# Reshaping a minibinder against a SWIM zinc finger protein

Our target was a SWIM zinc finger family protein from Chloroflexota, or possibly one domain of it. Its site combined hydrophobic helical surfaces with neighbouring strands, loops and charged side chains.

Target sequence: MLREMTVSNRAHDLAAFMPIVRRAMRGLVDVRAGGYVVEETIPGTFRVVNAHTGRDYAVQYYERAGIWTCDCPDFRHRHLPLCKHIVMVWSSGLVNDEGVPRSCEPPF

The starting minibinder, 89 residues long: DIYKLYKKKFEEFEEQIEPLYKEVMNSKKVSKKAKKELAKNFNSFKKSIKKLKNKKSELFLAFFSMFRLVNVLLDIAESNPDFKFDFLV

Co-folded model of the target and the binder:
């Protein structure tokens, strides 16, 4: 019982982490293939558009907290702070090497 | 503690990447510019894991750094077909 529960918990934890990583990896592939358009509409707010369906998603950076959100169903229903749309913004050139939108950098 | 779980997972990912990192750095076919970029992003990822303690912002930094590293590896794979990064399917 206890050994079986411990093994199940480890398998569950690993399985949960890797599927999210793989999903985000597909985001990188899709951006490279030209399947999505990323634009910053105002500082710290991004629109991610699926070029095939025309659906769009809002990605938000919260400068005070240093966190990211997305309004997609995948992000809203997960306990992890990650979806492929956030990854697409991160890979867009609109975000600096510290993970901060260039528009949100200090003026000096 | 959920942050300790994430930190362990990032460390496991780093361990899986390290042999690949060394193979790329030892290759004569990979450009010096690509090696510089890979080294920079690998080091940033390692630093982000060390900083990850108990804040959501630290978790975002670790994920950000991991995906920057993966993005550099994808660039290298596109320029060097001999490298196969199967975990990046």
């Amino acid at each position: 019982m206890l050994r079986e529960m411990t093994v199940s918990n480890r398998a569950h934890d690993l399985a949960a982490f890797m599927p999210i990583v793989r999903r985000a990896m597909r985001g990188l592939v899709d951006v490279r293939a030209g399947g999505y358009v990323v634009e910053e509409t105002i500082p710290g707010t991004f629109r991610v558009v699926n070029a095939h369906t025309g659906r769009d998603y809002a990605v938000q950076y919260y400068e005070r907290a240093g966190i990211w959100t997305c309004d997609c169903p995948d992000f809203r229903h997960r306990h992890l702070p990650l979806c492929k749309h956030i990854v697409m913004v991160w890979s867009s050139g609109l975000v600096n090497d510290e993970g901060v939108p260039r528009s949100c950098e200090p003026p000096f | 503690d959920i942050y300790k779980l994430y930190k362990k997972k990032f460390e496991e990912f780093e361990e899986q990447i390290e042999p690949l990192y060394k193979e790329v750095m030892n290759s004569k076919k990979v450009s010096k510019k690509a090696k510089k970029e890979l080294a920079k992003n690998f080091n940033s990822f390692k630093k982000s894991i060390k900083k990850l303690k108990n804040k959501k912002s630290e978790l975002f930094l670790a994920f950000f750094s991991m995906f920057r590293l993966v993005n550099v590896l994808l660039d290298i794979a596109e320029s060097n077909p001999d490298f196969k990064f199967d975990f990046l399917v």

The binder's first helix lay against target F17, while its third ran past target P81, W90 and M25 toward R32. All structures and binding outcomes here were predictions, with no measurements behind them. Each mutant was compared with the working design, the best so far.

## 1. F10W, L59K, F64Y

We began with binder F10, which touched target F17; L59, which touched P81; and F64, which lay against W90 and the target's V95–G99 loop. Predicted affinity fell sharply. The binder shifted and W10 had no stable partner, although Y64 hydrogen-bonded to the target's N96 backbone. No single change could be blamed.

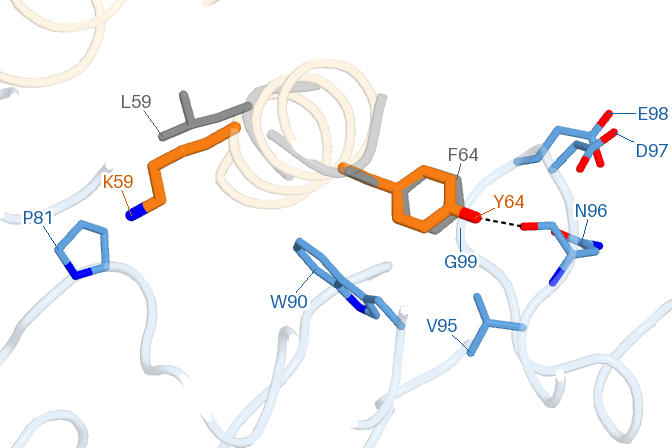
F64Y and L59K near target P81, W90 and V95–G99, with old side chains gray, new ones orange and target residues blue. Only one of the repeated predictions is pictured each time, with dashes for its possible hydrogen bonds; only those that persist from model to model count as bonds in the text.

## 2. F64Y

Here we only added a hydroxyl to the ring beside target W90 and the loop. This mutant scored below the working design. Y64 bonded to the target's N96 backbone, but binder R68 lost its bonds to the V95 and N96 backbones, plausibly a poor trade in this setting.

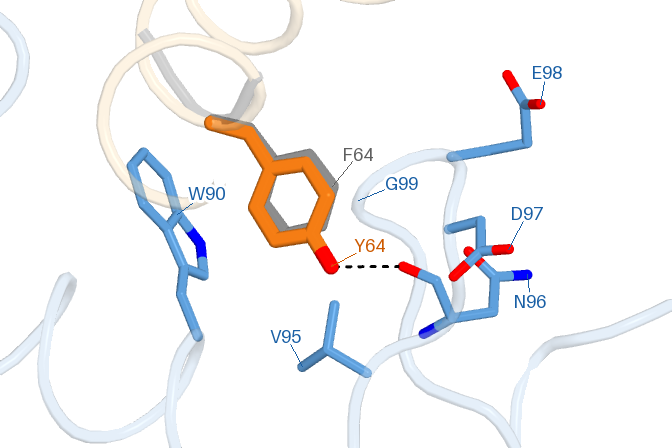
F64Y beside target W90 and V95–G99.

## 3. L5F, F64D, F87Y

Binder L5 had no lasting contact, F64 rested on the target loop, and F87 grazed target M25. Predicted binding was greatly reduced, and no reliable pose emerged. A carboxylate near target D97 and E98 may have been repelled, though the other changes could have contributed.

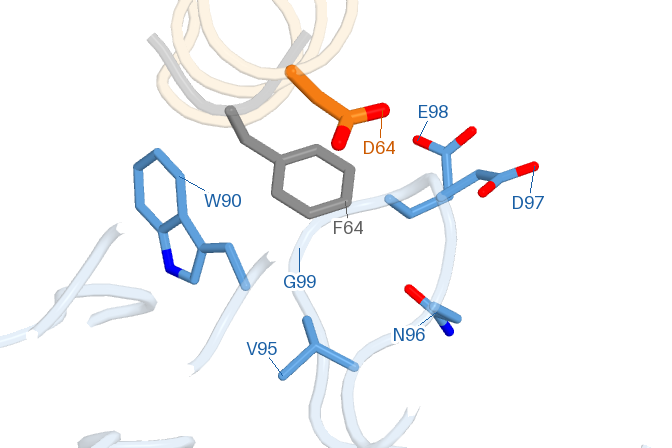
F64D beside target W90, D97 and E98.

## 4. K9A, F60H, F64E

Binder K9 touched target F17, F60 sat among target I67, W68, P81 and W90, and F64 faced the acidic loop. The mutant scored far below the working design and could not be placed with confidence. Charge repulsion was again a suspect, alongside lost hydrophobic packing.

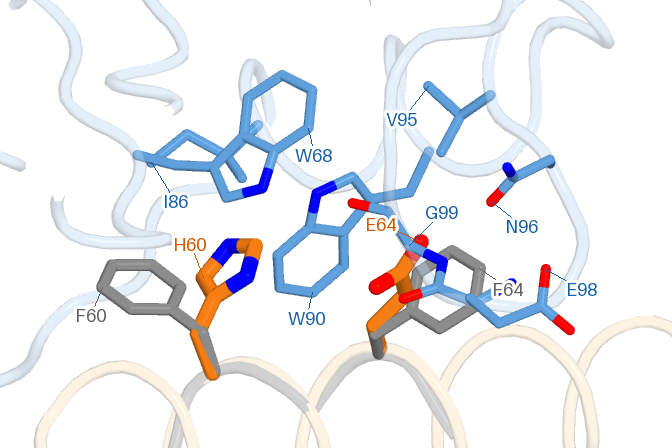
F60H and F64E laid onto the earlier pose, near target W68, W90 and E98.

## 5. F10G

Next we removed the binder ring that leaned on target F17. Predicted affinity fell. The pose moved, and binder Y6 and F63 also lost F17. The ring probably organised a small aromatic cluster, and glycine may also have loosened the helix.

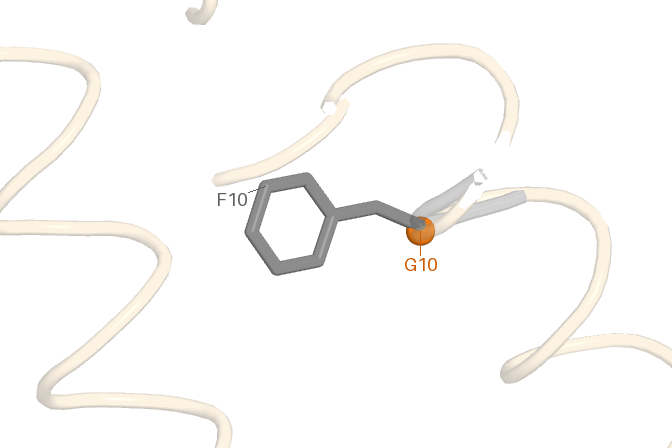
F10G, with the old binder laid onto the new pose.

## 6. F60Y

Binder F60 nestled among target I67, W68, P81 and W90. With tyrosine there, predicted binding was improved, and this became the working design. Y60 kept those neighbours and added hydrogen bonds to the W68 and P81 backbones. Its hydroxyl apparently satisfied polar groups within reach of an already well-seated ring.

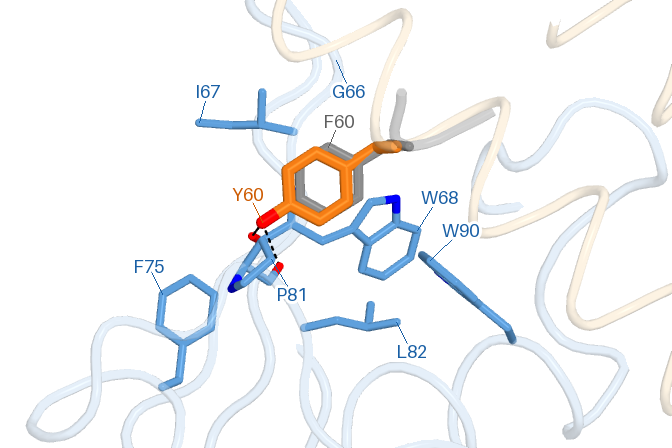
F60Y among target I67, W68, P81 and W90.

## 7. E15N, Y60M, F64H

Binder E15 brushed target R10, Y60 held its backbone bonds, and F64 lay along the loop. Predicted binding was essentially unchanged, so we kept the working design. N15 had no regular partner and M60 lost the bonds, while H64 bonded to the target's N96 backbone. Gains and losses may have cancelled.

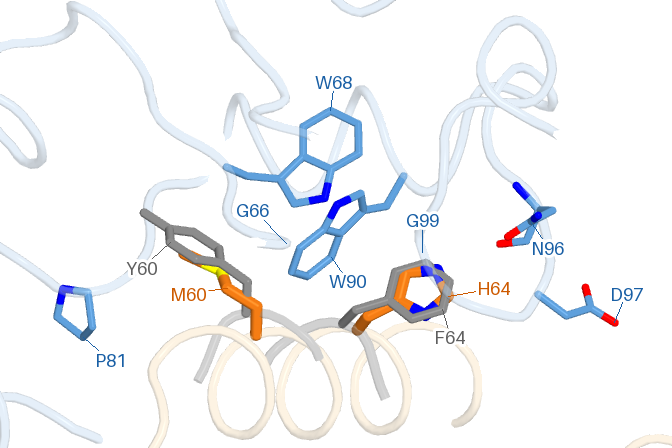
F64H and Y60M near target W68, P81, W90 and N96.

## 8. L88P

In the binder's tail, L88 rested on target M25. The mutant scored about level and was set aside. P88 only skimmed target M18, but binder V89 took over the M25 contact, suggesting an adaptable tail.

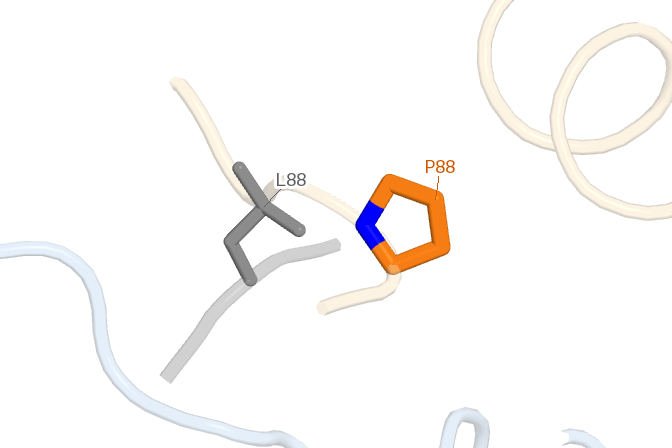
L88P, with the old binder superimposed on the new pose.

## 9. F13L, S57H, E78L

Binder F13 grazed target F17, S57 touched target G66, and E78 formed a salt bridge with target R32. Predicted affinity fell steeply. H57 kept its neighbour, but L13 had no stable contact, L78 could not pair with arginine, and the binder moved. The lost salt bridge was a plausible, unisolated cause.

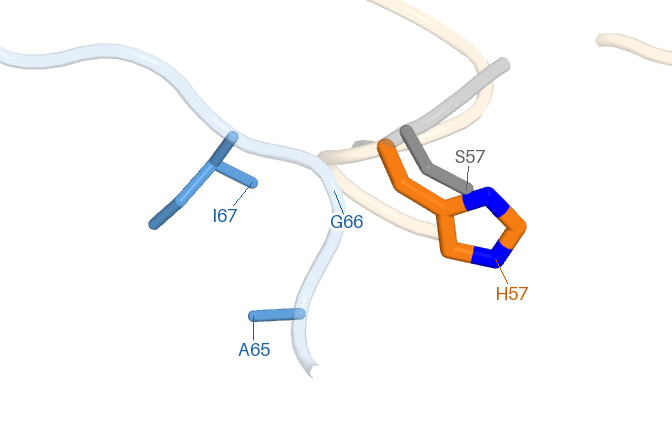
S57H beside target A65, G66 and I67.

## 10. F64L, F67Y, A77E

Binder F64 met the loop, F67 spanned a hydrophobic patch including target V21, L28 and W90, and A77 had no regular partner. Predicted affinity hardly moved, and we adopted nothing. L64 covered less of the loop, Y67 bonded to the target's W90 backbone, and E77 stayed free. That bond perhaps offset lost packing.

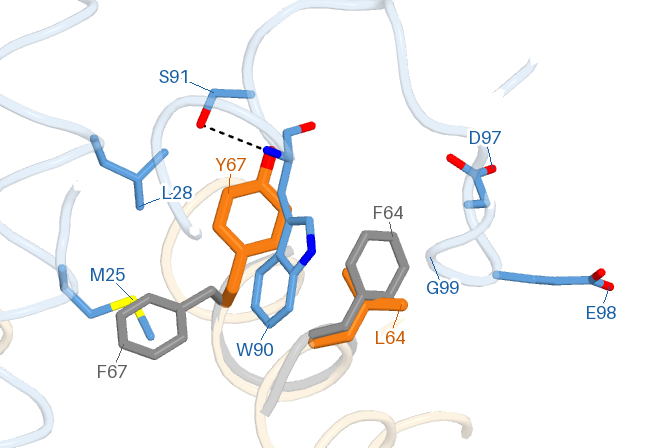
F67Y and F64L near target M25, L28, W90 and E98.

## 11. K9Q, E12A, N71S

Binder K9 touched target F17 and the D13 backbone, E12 lay on target L14 near the like-charged D13, and N71 hydrogen-bonded to target R32. Predicted affinity rose, and all three changes were carried forward. Q9 met target D13 and F17, A12 met R10 and L14, and S71 preserved the R32 bonds. Relief of charge repulsion was a reasonable explanation, though E12A was never tested alone.

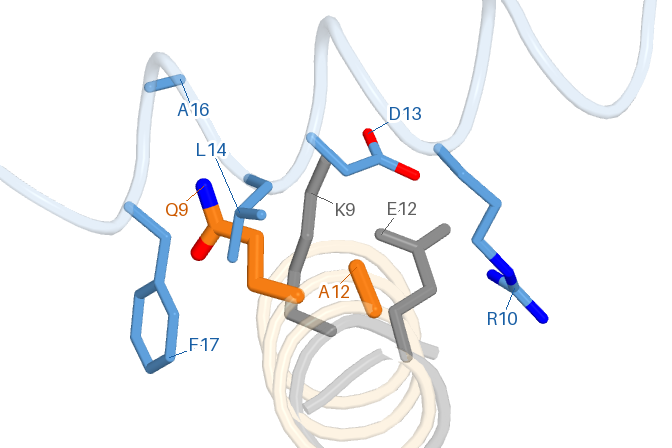
K9Q and E12A beside target R10, D13, L14 and F17.

## 12. S57R, F67T, V70I

Binder S57 touched target G66, F67 covered its broad patch, and V70 met target M25 and L28. Predicted binding stayed much the same, as the working design remained in place. R57 bonded to the target's R64 backbone, I70 kept its neighbours, and T67 reached only target L28 and W90. Either the large ring was dispensable or the other changes compensated.

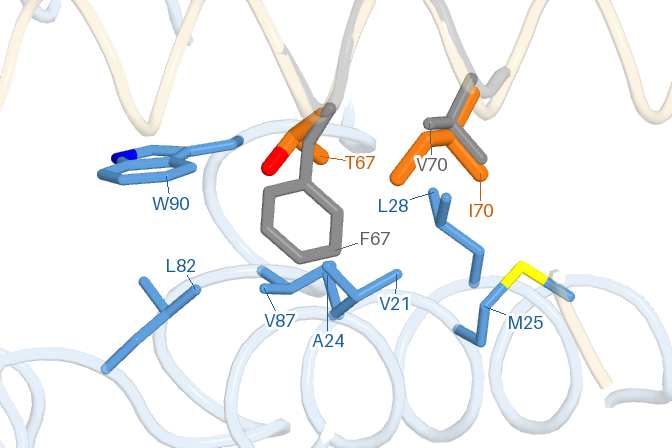
F67T and V70I against target V21, M25, L28 and W90.

## 13. S57R, F63L, F64Y

Binder S57 sat by target G66, F63 touched target F17, P81, L82 and W90, and F64 lined the loop. This mutant scored above the working design and replaced it. R57 bonded to the target's E63 and R64 backbones, Y64 bonded to that of N96, and L63 retained P81 and W90. The first helix gained contacts with target D13, A16 and V21, perhaps because the smaller leucine let it settle. Y64, unfavourable alone earlier, was at least tolerated here.

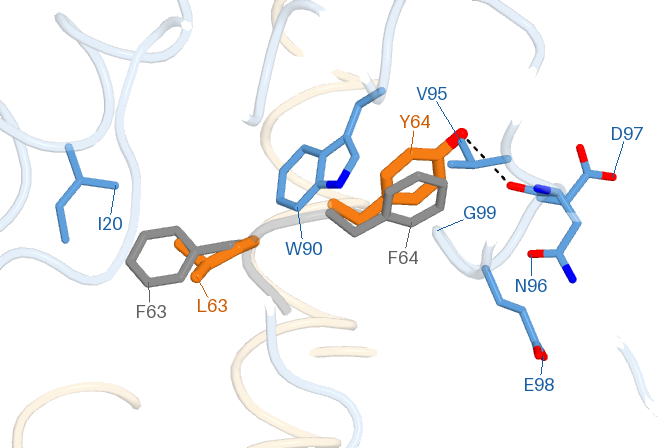
F64Y and F63L near target I20, W90 and N96.

## 14. Y6L, L63Q, L74Q

Binder Y6 touched target P81, L63 touched P81 and W90, and L74 lay against target M25 and R32. Predicted binding was severely reduced. L6 lost contact, Q63 only brushed its neighbours, and Q74 kept just M25. Polar amides probably suited these hydrophobic surfaces poorly, though losing the Y6 ring may also have mattered.

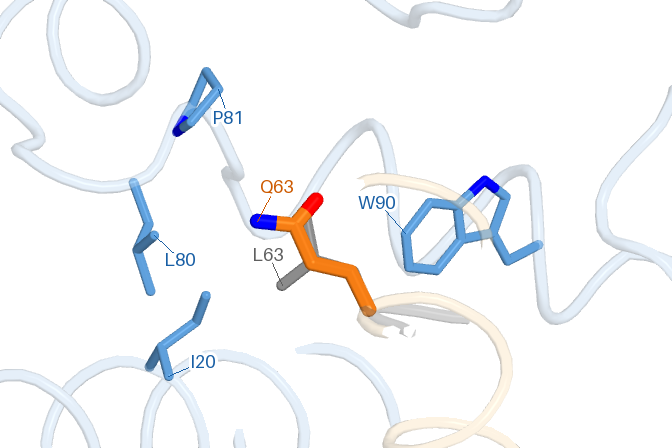
L63Q among target I20, L80, P81 and W90.

## 15. R57S, Y64F, F87L

Binder R57 and Y64 bonded to target backbone, while F87 lightly touched target M18, V21 and M25. The mutant scored roughly even with the working design, which we retained. S57 and F64 kept the packing without the bonds, and L87 had no lasting contact. Those bonds therefore seemed inessential, pointing tentatively to F63L as the source of the earlier gain.

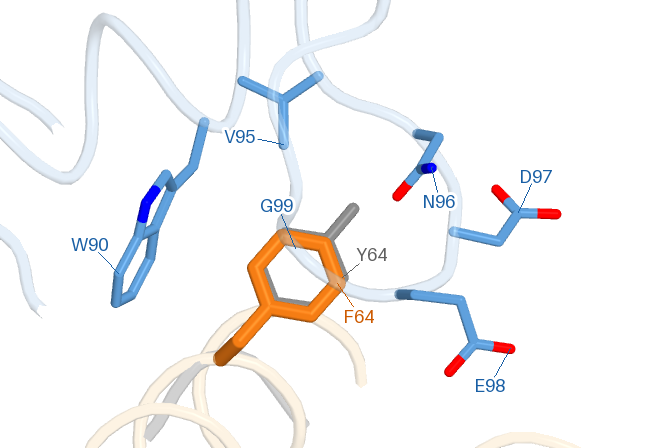
Y64F beside target W90 and V95–G99.

## 16. Q9L

Binder Q9 lay against target D13, A16 and F17. With leucine there, predicted affinity fell. L9 instead met target F17, M18 and V21, while binder F10 lost F17 and binder E11 lost its salt bridge to target R10. The greasier side chain may have drawn the first helix away from better contacts.

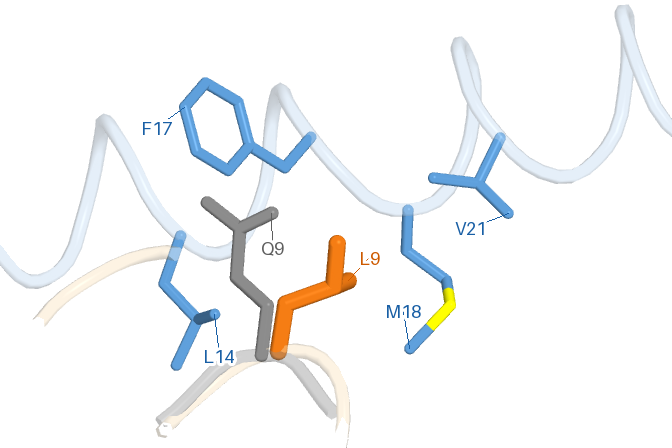
Q9L near target L14, F17, M18 and V21, with the old binder laid onto the new pose.

## What the predictions favoured

The best design was mutant 13, which scored far above the start and had a confidently predicted interface. It carried K9Q, E12A, S57R, F60Y, F63L, F64Y and N71S.

Its sequence: DIYKLYKKQFEAFEEQIEPLYKEVMNSKKVSKKAKKELAKNFNSFKKSIKKLKNKKRELYLALYSMFRLVSVLLDIAESNPDFKFDFLV

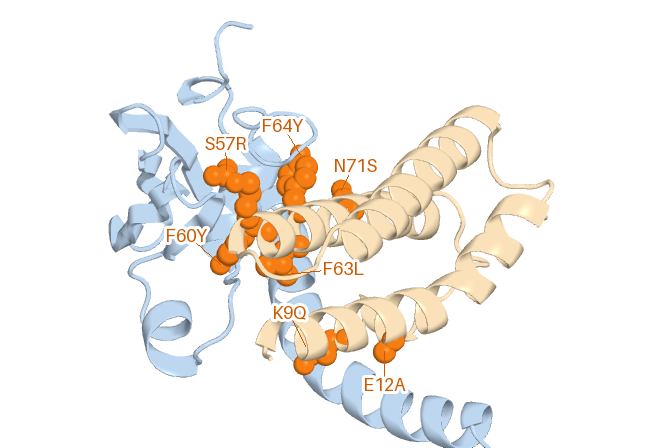
The whole final complex, with the target pale blue, the binder pale orange and side chains that differ from the start as orange spheres.

So what did this target want? On the binder's third helix, the predictions favoured hydrophobic packing around target P81 and W90. Tyrosine at 60, which added backbone hydrogen bonds, was the only gain isolated by a single change, and leucine sufficed at 63. Positions 64 and 67 accepted several uncharged side chains in combination with other changes. Farther along, binder S71, D75 and E78 offered polar and acidic partners to target R32.

On the first helix, the predictions favoured phenylalanine at 10 against target F17, glutamine over leucine at 9, and possibly a small neutral residue at 12 near target D13.

They argued against glycine at 10 and, less certainly because the changes came in groups, against acids at 64, glutamines at 63 and 74, and giving up the ring at 6 or the salt bridge at 78.